Engineer: The target is a phage tail protein, possibly a single domain of it: MAQSTILAAGVTAATSTDIDINNSQTVNVGIFGADGARLPRNVSFLIVMDTPDAPIPIAQIGLMSPVINLSGPGTFRVIRPAYTGAAFGVFLDGHG

The starting binder is a nanobody, numbered sequentially rather than by an antibody scheme: QVQLVESGGGSVQAGGSLRLSCAASGNISSFNAMGWFRQAPGKEREGVAALITFGDKTYYADSVKGRFTVSLDNAKNTVYLQMNSLKPEDTALYYCAARSSPFVSPRLRPSKYDYWGQGTQVTVSA

Backbone model:
């Protein structure tokens, strides 16, 4: 399965494109940056899931957990905070 | 094999209504999204409406918001497009499409869909 960039690398506050996962599917969501770069220890990208009410945080990715597996059903997105340091983006590696 | 069959097209005067149907051969709850697309002669295929099959989310092109409604009937394995207040610029061949893998926005882009019907013609006269 090909990987997709869902948030371009940067350091500004930004939100990824939405990820729609059916109940029989999983995806890997992770951060990427320049070769050898490291996300600062105090910076985490927040993964939120839509609910019938407001979106809720369900996970985070960062230096210590750079990739996470998400299972459906649900609509998710990743929120990058503004920070200083090497630029990082978010990739999606989906499986059917 | 997945098959999508559109129906309900036809000719109508401006201001009129039509309801398009898309019957699927497989269980539509197994798709991530279903959508309606249209193509007028000499133009590129464009997204009209889409829905996420496991939730309440629907998406519309700006040109049809407030006039068109996409809906799903799981029992009949059918997706509908209710088209109200039709205009001559809505004249096009309308296609039903589906995606069966994790869906990444934008949800109205034709390249995001894996399965396609053969289309049903909608003609709106002034």
């Amino acid at each position: 399965m090909a990987q997709s960039t869902i948030l371009a690398a940067g350091v500004t506050a930004a939100t990824s494109t939405d990820i729609d996962i059916n109940n029989s599917q999983t995806v890997n969501v992770g951060i990427f940056g320049a070769d050898g770069a490291r996300l600062p220890r105090n910076v985490s990208f927040l993964i939120v899931m839509d609910t019938p009410d407001a979106p809720i945080p369900i996970a985070q990715i960062g230096l210590m957990s750079p990739v996470i597996n998400l299972s459906g059903p649900g609509t998710f997105r990743v929120i990058r905070p503004a920070y200083t340091g090497a630029a990082f983006g978010v990739f999606l590696d989906g499986h059917g | 094999q997945v098959q999508l069959v559109e129906s309900g097209g036809g000719s109508v005067q401006a201001g009129g209504s039509l309801r398009l149907s898309c019957a699927a051969s497989g269980n539509i709850s197994s798709f991530n999204a279903m959508g309606w697309f249209r193509q007028a002669p000499g133009k590129e295929r464009e997204g009209v409406a889409a829905l996420i099959t496991f939730g309440d989310k629907t998406y519309y092109a700006d040109s049809v918001k407030g006039r068109f409604t996409v809906s799903l009937d799981n029992a009949k394995n059918t997706v509908y497009l209710q088209m109200n207040s039709l205009k001559p610029e809505d004249t096009a061949l309308y296609y039903c499409a589906a995606r069966s893998s994790p869906f990444v926005s934008p949800r109205l882009r034709p390249s995001k869909y894996d399965y396609w019907g053969q289309g049903t013609q909608v003609t709106v006269s002034a």

Where is the site?

Analyst: It spans strands and loops around target residues 17 to 27, with neighbors including I6, P73 to T75 and H95. The starting nanobody has no reliable placement. All structures here are computed, so every binding effect is a prediction, not a measurement.

Engineer: The first design is F31Y/N32V, in the binder's CDR1. What happens?

Analyst: Neither old residue has contacts to go by. The pair brings a predicted gain and becomes the parent sequence, the one to build on and compare against. Y31 hydrogen-bonds through its backbone to target N22, and V32 rests against target D20. Valine may supply a compact packing surface, but neither mutation is tested alone.

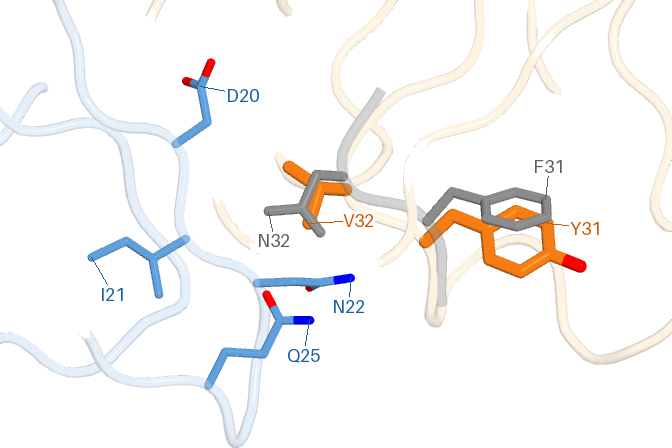
F31Y/N32V near target D20, N22 and Q25, with old side chains gray, new ones orange and target residues blue. The close-ups each come from a single predicted structure, whose polar contacts are dashed; the discussion ignores those that don't recur across predictions.

Engineer: What about Y31H/F103N? Y31 has that bond, while F103 in CDR3 lies against target D20 and pairs backbones with it.

Analyst: A predicted loss, and the model cannot place the binder reliably. Both replacements are smaller and more polar, which may leave the backbone bonds less sheltered from water.

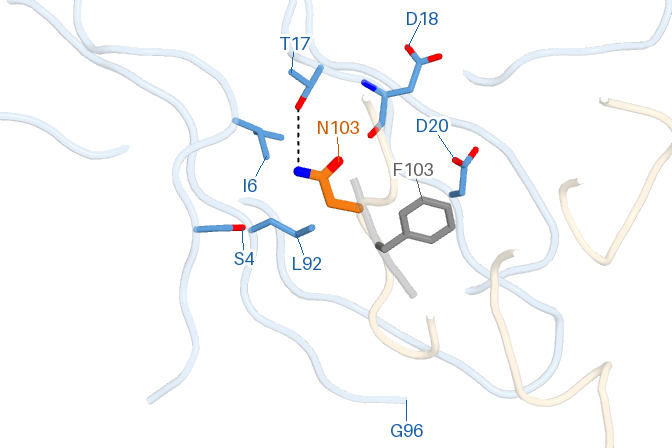
F103N near target I6, D18, D20 and L92.

Engineer: And F103L alone, at that same contact with target D20?

Analyst: This gives a predicted gain and joins the parent sequence. L103 keeps the backbone pairing without the packing on D20. The ring is evidently dispensable, though the contacts don't explain why leucine does better.

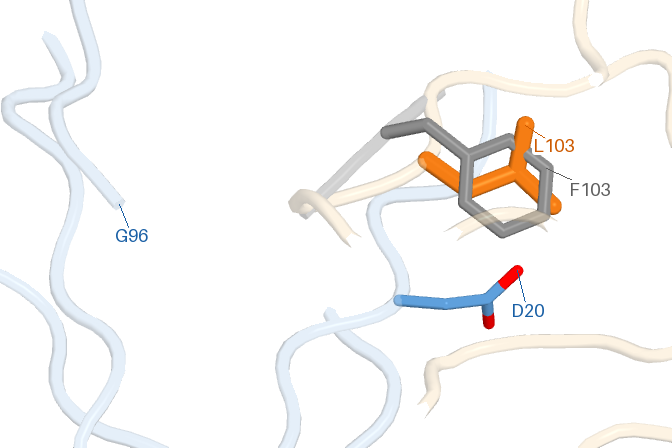
F103L with target D20 and G96.

Engineer: Take S100N/S101T/R107D in CDR3. S100 has a backbone hydrogen bond to target Q25, S101 grazes Q25, and R107 forms salt bridges with target D18 and D20.

Analyst: The predicted loss is large, with no dependable pose left. Putting a negative charge beside those aspartates probably turns attraction into repulsion, although the serine mutations may contribute.

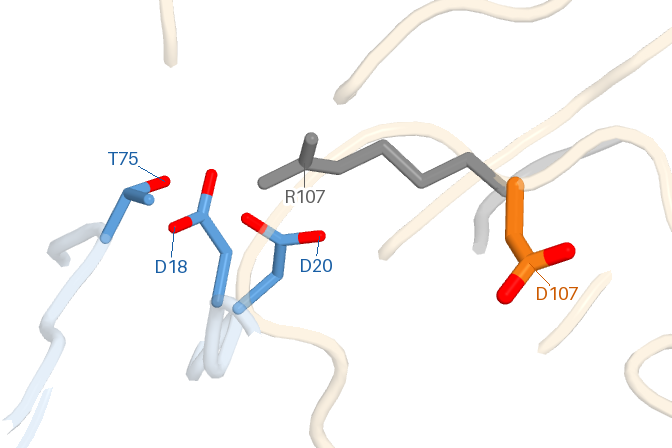
R107D, overlaid on the parent's pose, with target D18, D20 and T75.

Engineer: How does T53N/S105Q fare? T53 in CDR2 brushes target N22, and S105 in CDR3 hydrogen-bonds to the backbone of target D18.

Analyst: It comes out as a predicted loss. N53 has no lasting contact, yet Q105 keeps the bonds and leans on target T17 and D18. Binder V32 also reaches target N22, and binder K57 bonds to target T75. The contacts don't account for the loss, so added contacts are no guarantee of improvement.

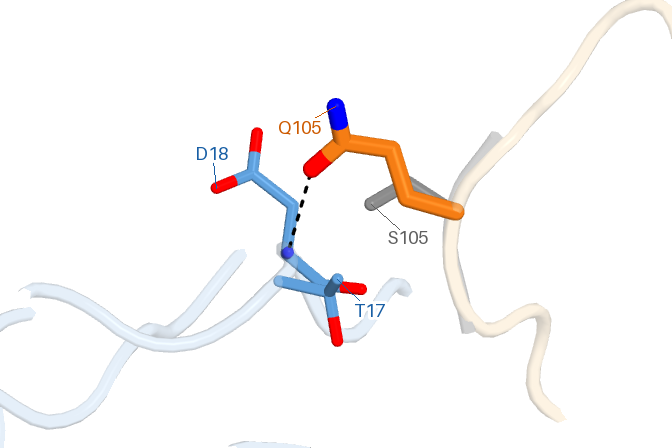
S105Q beside target T17 and D18.

Engineer: Consider I52Y/F54M in CDR2. I52 touches target D20, while F54 lies across target D20, I21, N22, P73 and G74.

Analyst: A large predicted loss follows, and the binding position becomes uncertain. Flexible methionine may cover that patch less well than a flat ring, and tyrosine may crowd position 52.

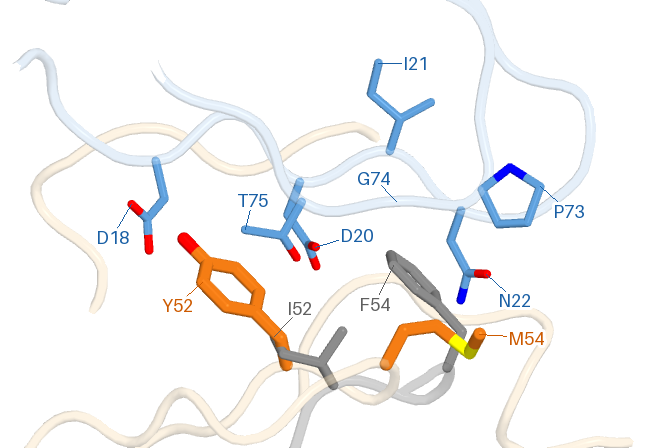
I52Y/F54M near target D20 to N22 and P73 to T75.

Engineer: Suppose it is I52T/F54M/S100F, changing those same CDR2 contacts and the serine bonded to target Q25?

Analyst: Again the predicted loss is large, without a trustworthy pose. F54M is common to both designs, which casts suspicion on it, but a more polar residue at 52 or a bulky one at 100 could also be responsible.

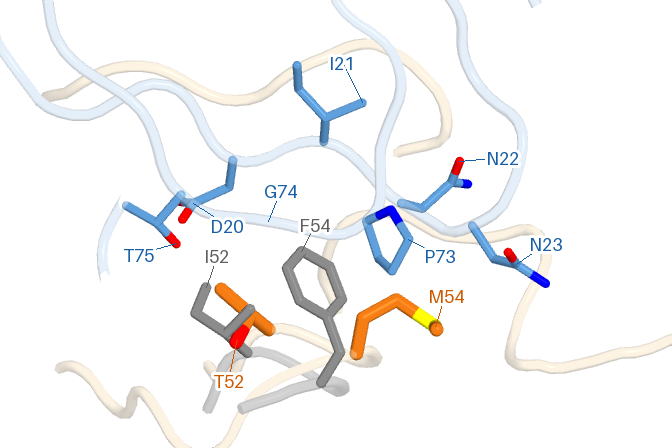
I52T/F54M near target D20 to N23, P73 and G74.

Engineer: And S30Q/I52P/F54L? S30 in CDR1 skims target N22 and Q25, I52 meets D20, and F54 covers the patch from D20 to G74.

Analyst: That causes a large predicted loss and leaves the binder unplaced. Leucine is hydrophobic but lacks a flat face, and proline may distort CDR2. Their effects can't be separated from that of S30Q.

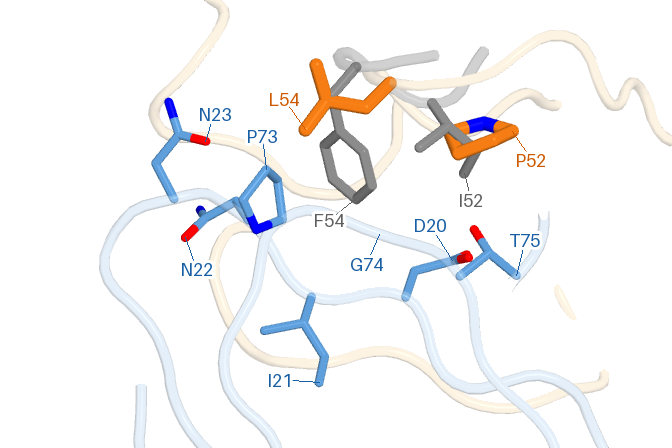
I52P/F54L near target D20 to N23, P73 and G74.

Engineer: What does S105P/R107K do? S105 pairs backbones with target D18, and R107 bridges to D18 and D20.

Analyst: The result is a large predicted loss, with no settled arrangement. Proline has no backbone NH to donate, so it may break the pairing. Lysine keeps the charge but lacks arginine's broad guanidinium group, which may be needed to span the aspartates.

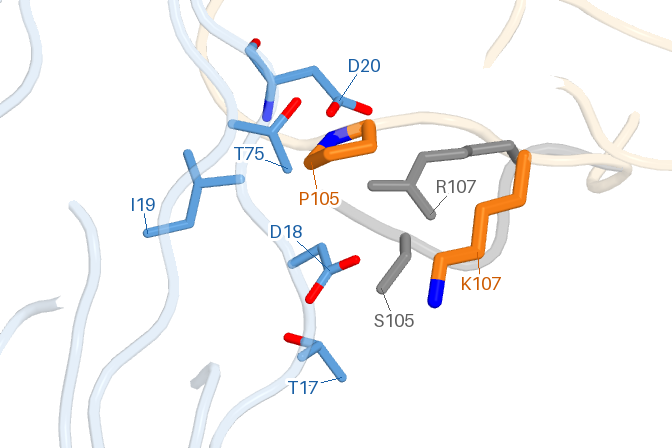
S105P/R107K, overlaid on the parent's pose, near target T17 to D20.

Engineer: What about reverting with Y31F, where the tyrosine's backbone bonds to target N22?

Analyst: Predicted binding is essentially unchanged, so the parent sequence keeps Y31. F31 makes the same bond, which needs no side-chain hydroxyl. That suggests N32V mattered more in the first design.

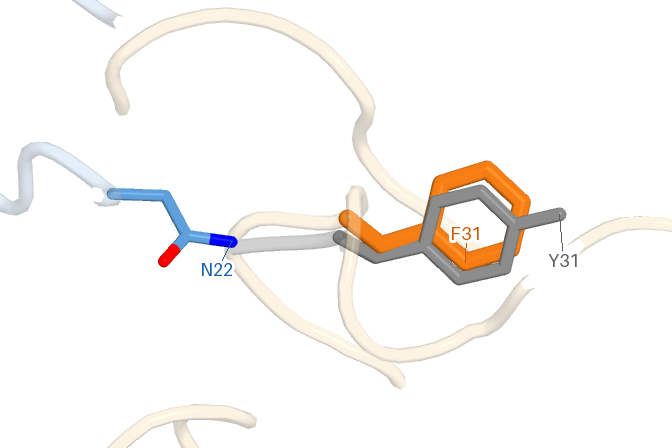
Y31F beside target N22.

Engineer: Next is S30D/L103I/V104R. S30 lightly contacts target N22 and Q25, L103 pairs with D20, and V104 in CDR3 sits against I6.

Analyst: It suffers a large predicted loss, and the pose is no longer credible. Arginine puts a charge against a hydrophobic residue, a likely cost. Aspartate also adds negative charge near an acidic site, and isoleucine alters the shape next to the backbone pairing.

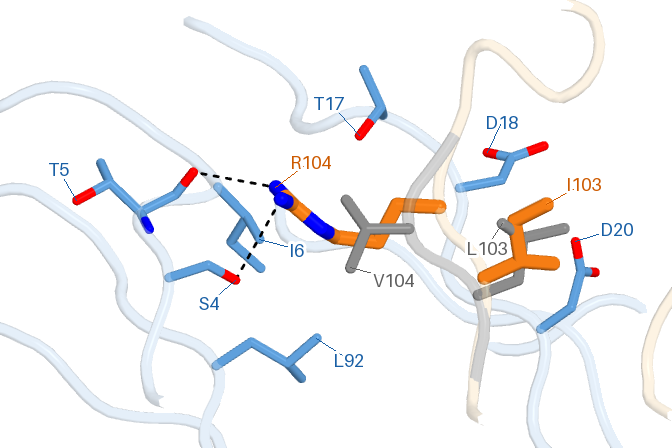
L103I/V104R near target I6, D18, D20 and L92.

Engineer: And Y31F/G55N/V104L? Y31 bonds to target N22, G55 in CDR2 has no persistent contact, and V104 meets target I6.

Analyst: These yield a predicted gain, and all three enter the parent sequence. F31 keeps its bond, N55 just reaches target T75, and L104 touches both I6 and I19. Binder S30 gains a backbone bond to target N22, which binder V32 now contacts too. Binder I52 and K57 lose their packing on target D20 and D50, respectively. Leucine's longer hydrophobic reach is a plausible cause, since Y31F alone is neutral, but G55N may share the credit.

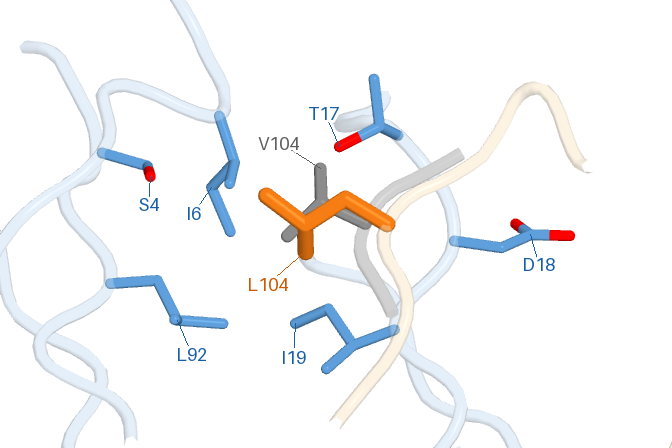
V104L near target I6, I19 and L92.

Engineer: What happens with F54W alone? F54 still spans target D20, I21, N22, P73 and G74.

Analyst: There is a predicted loss. W54 retains N22, P73 and G74 but gives up D20 and I21, and binder V32 slips off target N22. The larger ring system probably cannot sit as snugly.

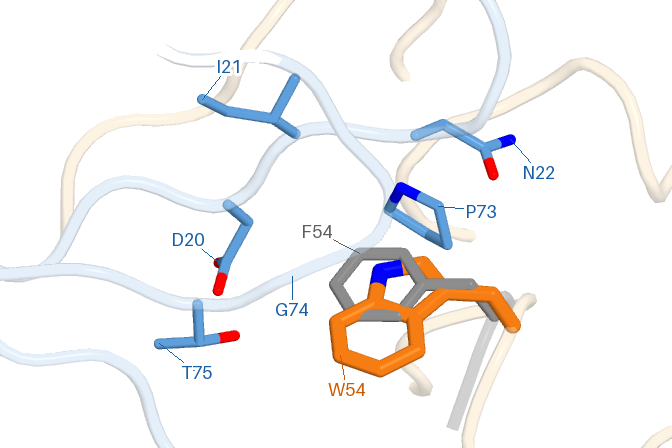
F54W with target D20 to N22 and P73 to T75.

Engineer: And F54I, on that same patch?

Analyst: Isoleucine also incurs a predicted loss. The same contacts disappear, even though binder I52 regains target D20 and binder N55 hydrogen-bonds to target T75. With both larger and smaller replacements falling short, phenylalanine's particular shape seems to suit this surface.

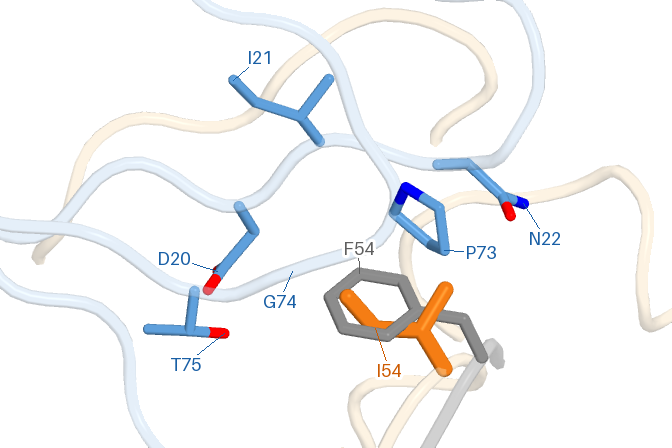
F54I with target D20 to N22 and P73 to T75.

Engineer: How about S100T/P102E in CDR3? S100 bonds to target Q25, and P102 nestles against target Q25, V27 and H95.

Analyst: The model shows a large predicted loss and no convincing pose. Proline probably stiffens the loop while presenting a nonpolar surface, and glutamate offers neither benefit. Threonine's extra methyl group may also interfere.

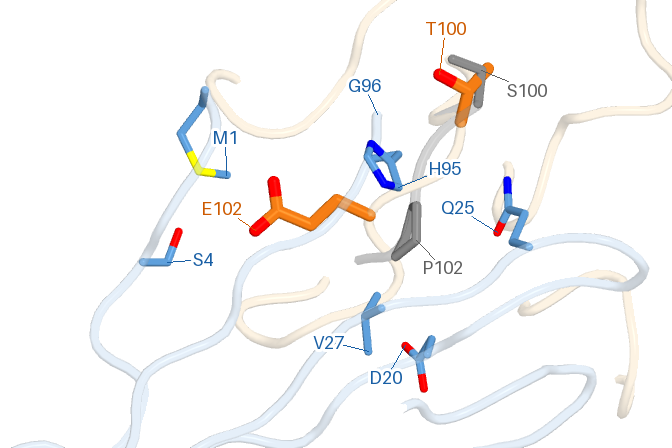
S100T/P102E, overlaid on the parent's pose, near target Q25, V27 and H95.

Engineer: And S29T/L103I/R107K? S29 in CDR1 has a backbone bond to target N22, L103 pairs with D20, and R107 engages D18 and D20.

Analyst: Together they produce a large predicted loss, with the binder's position unresolved. L103I and R107K each appear in an earlier losing design, but never alone. Branching close to the backbone, or weaker salt bridges from lysine, could explain it.

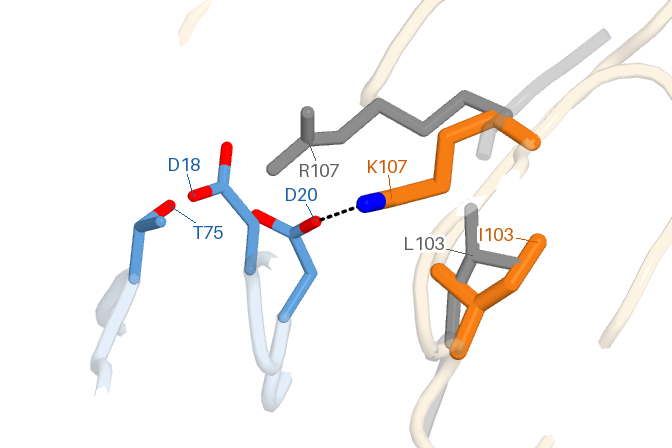
L103I/R107K near target D18, D20 and T75.

Engineer: Which design is best overall?

Analyst: The one carrying N32V/G55N/F103L/V104L, with position 31 back to phenylalanine. It shows a large predicted gain over the start and a confidently modeled interface: QVQLVESGGGSVQAGGSLRLSCAASGNISSFVAMGWFRQAPGKEREGVAALITFNDKTYYADSVKGRFTVSLDNAKNTVYLQMNSLKPEDTALYYCAARSSPLLSPRLRPSKYDYWGQGTQVTVSA

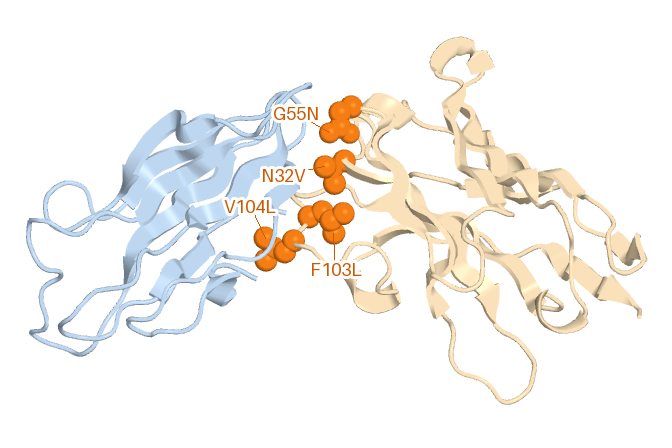
The final complex, with the target pale blue, the binder pale orange and side chains that differ from the start as orange spheres.

Engineer: So what does this target want from a binder?

Analyst: The predictions favor a CDR3 that pairs with the target's backbone, binder L103 with D20 and binder S105 with D18, while arginine at 107 complements both aspartates. They favor leucine at 104 against target I6 and I19, proline at 102 against Q25, V27 and H95, and a small serine at 100 bonding to Q25.

In CDR1, the backbone of binder residues 29 to 31 holds target N22, with phenylalanine or tyrosine equally suitable at 31, and valine at 32 rests on D20 and N22. In CDR2, phenylalanine at 54 is preferred across target D20 to N22, P73 and G74.

The predictions argue against tryptophan or isoleucine at 54. Less certainly, since those mutations come in groups, they discourage other replacements there, charges at 102 or 104, asparagine or isoleucine at 103, proline at 105, and giving up arginine at 107, even for lysine.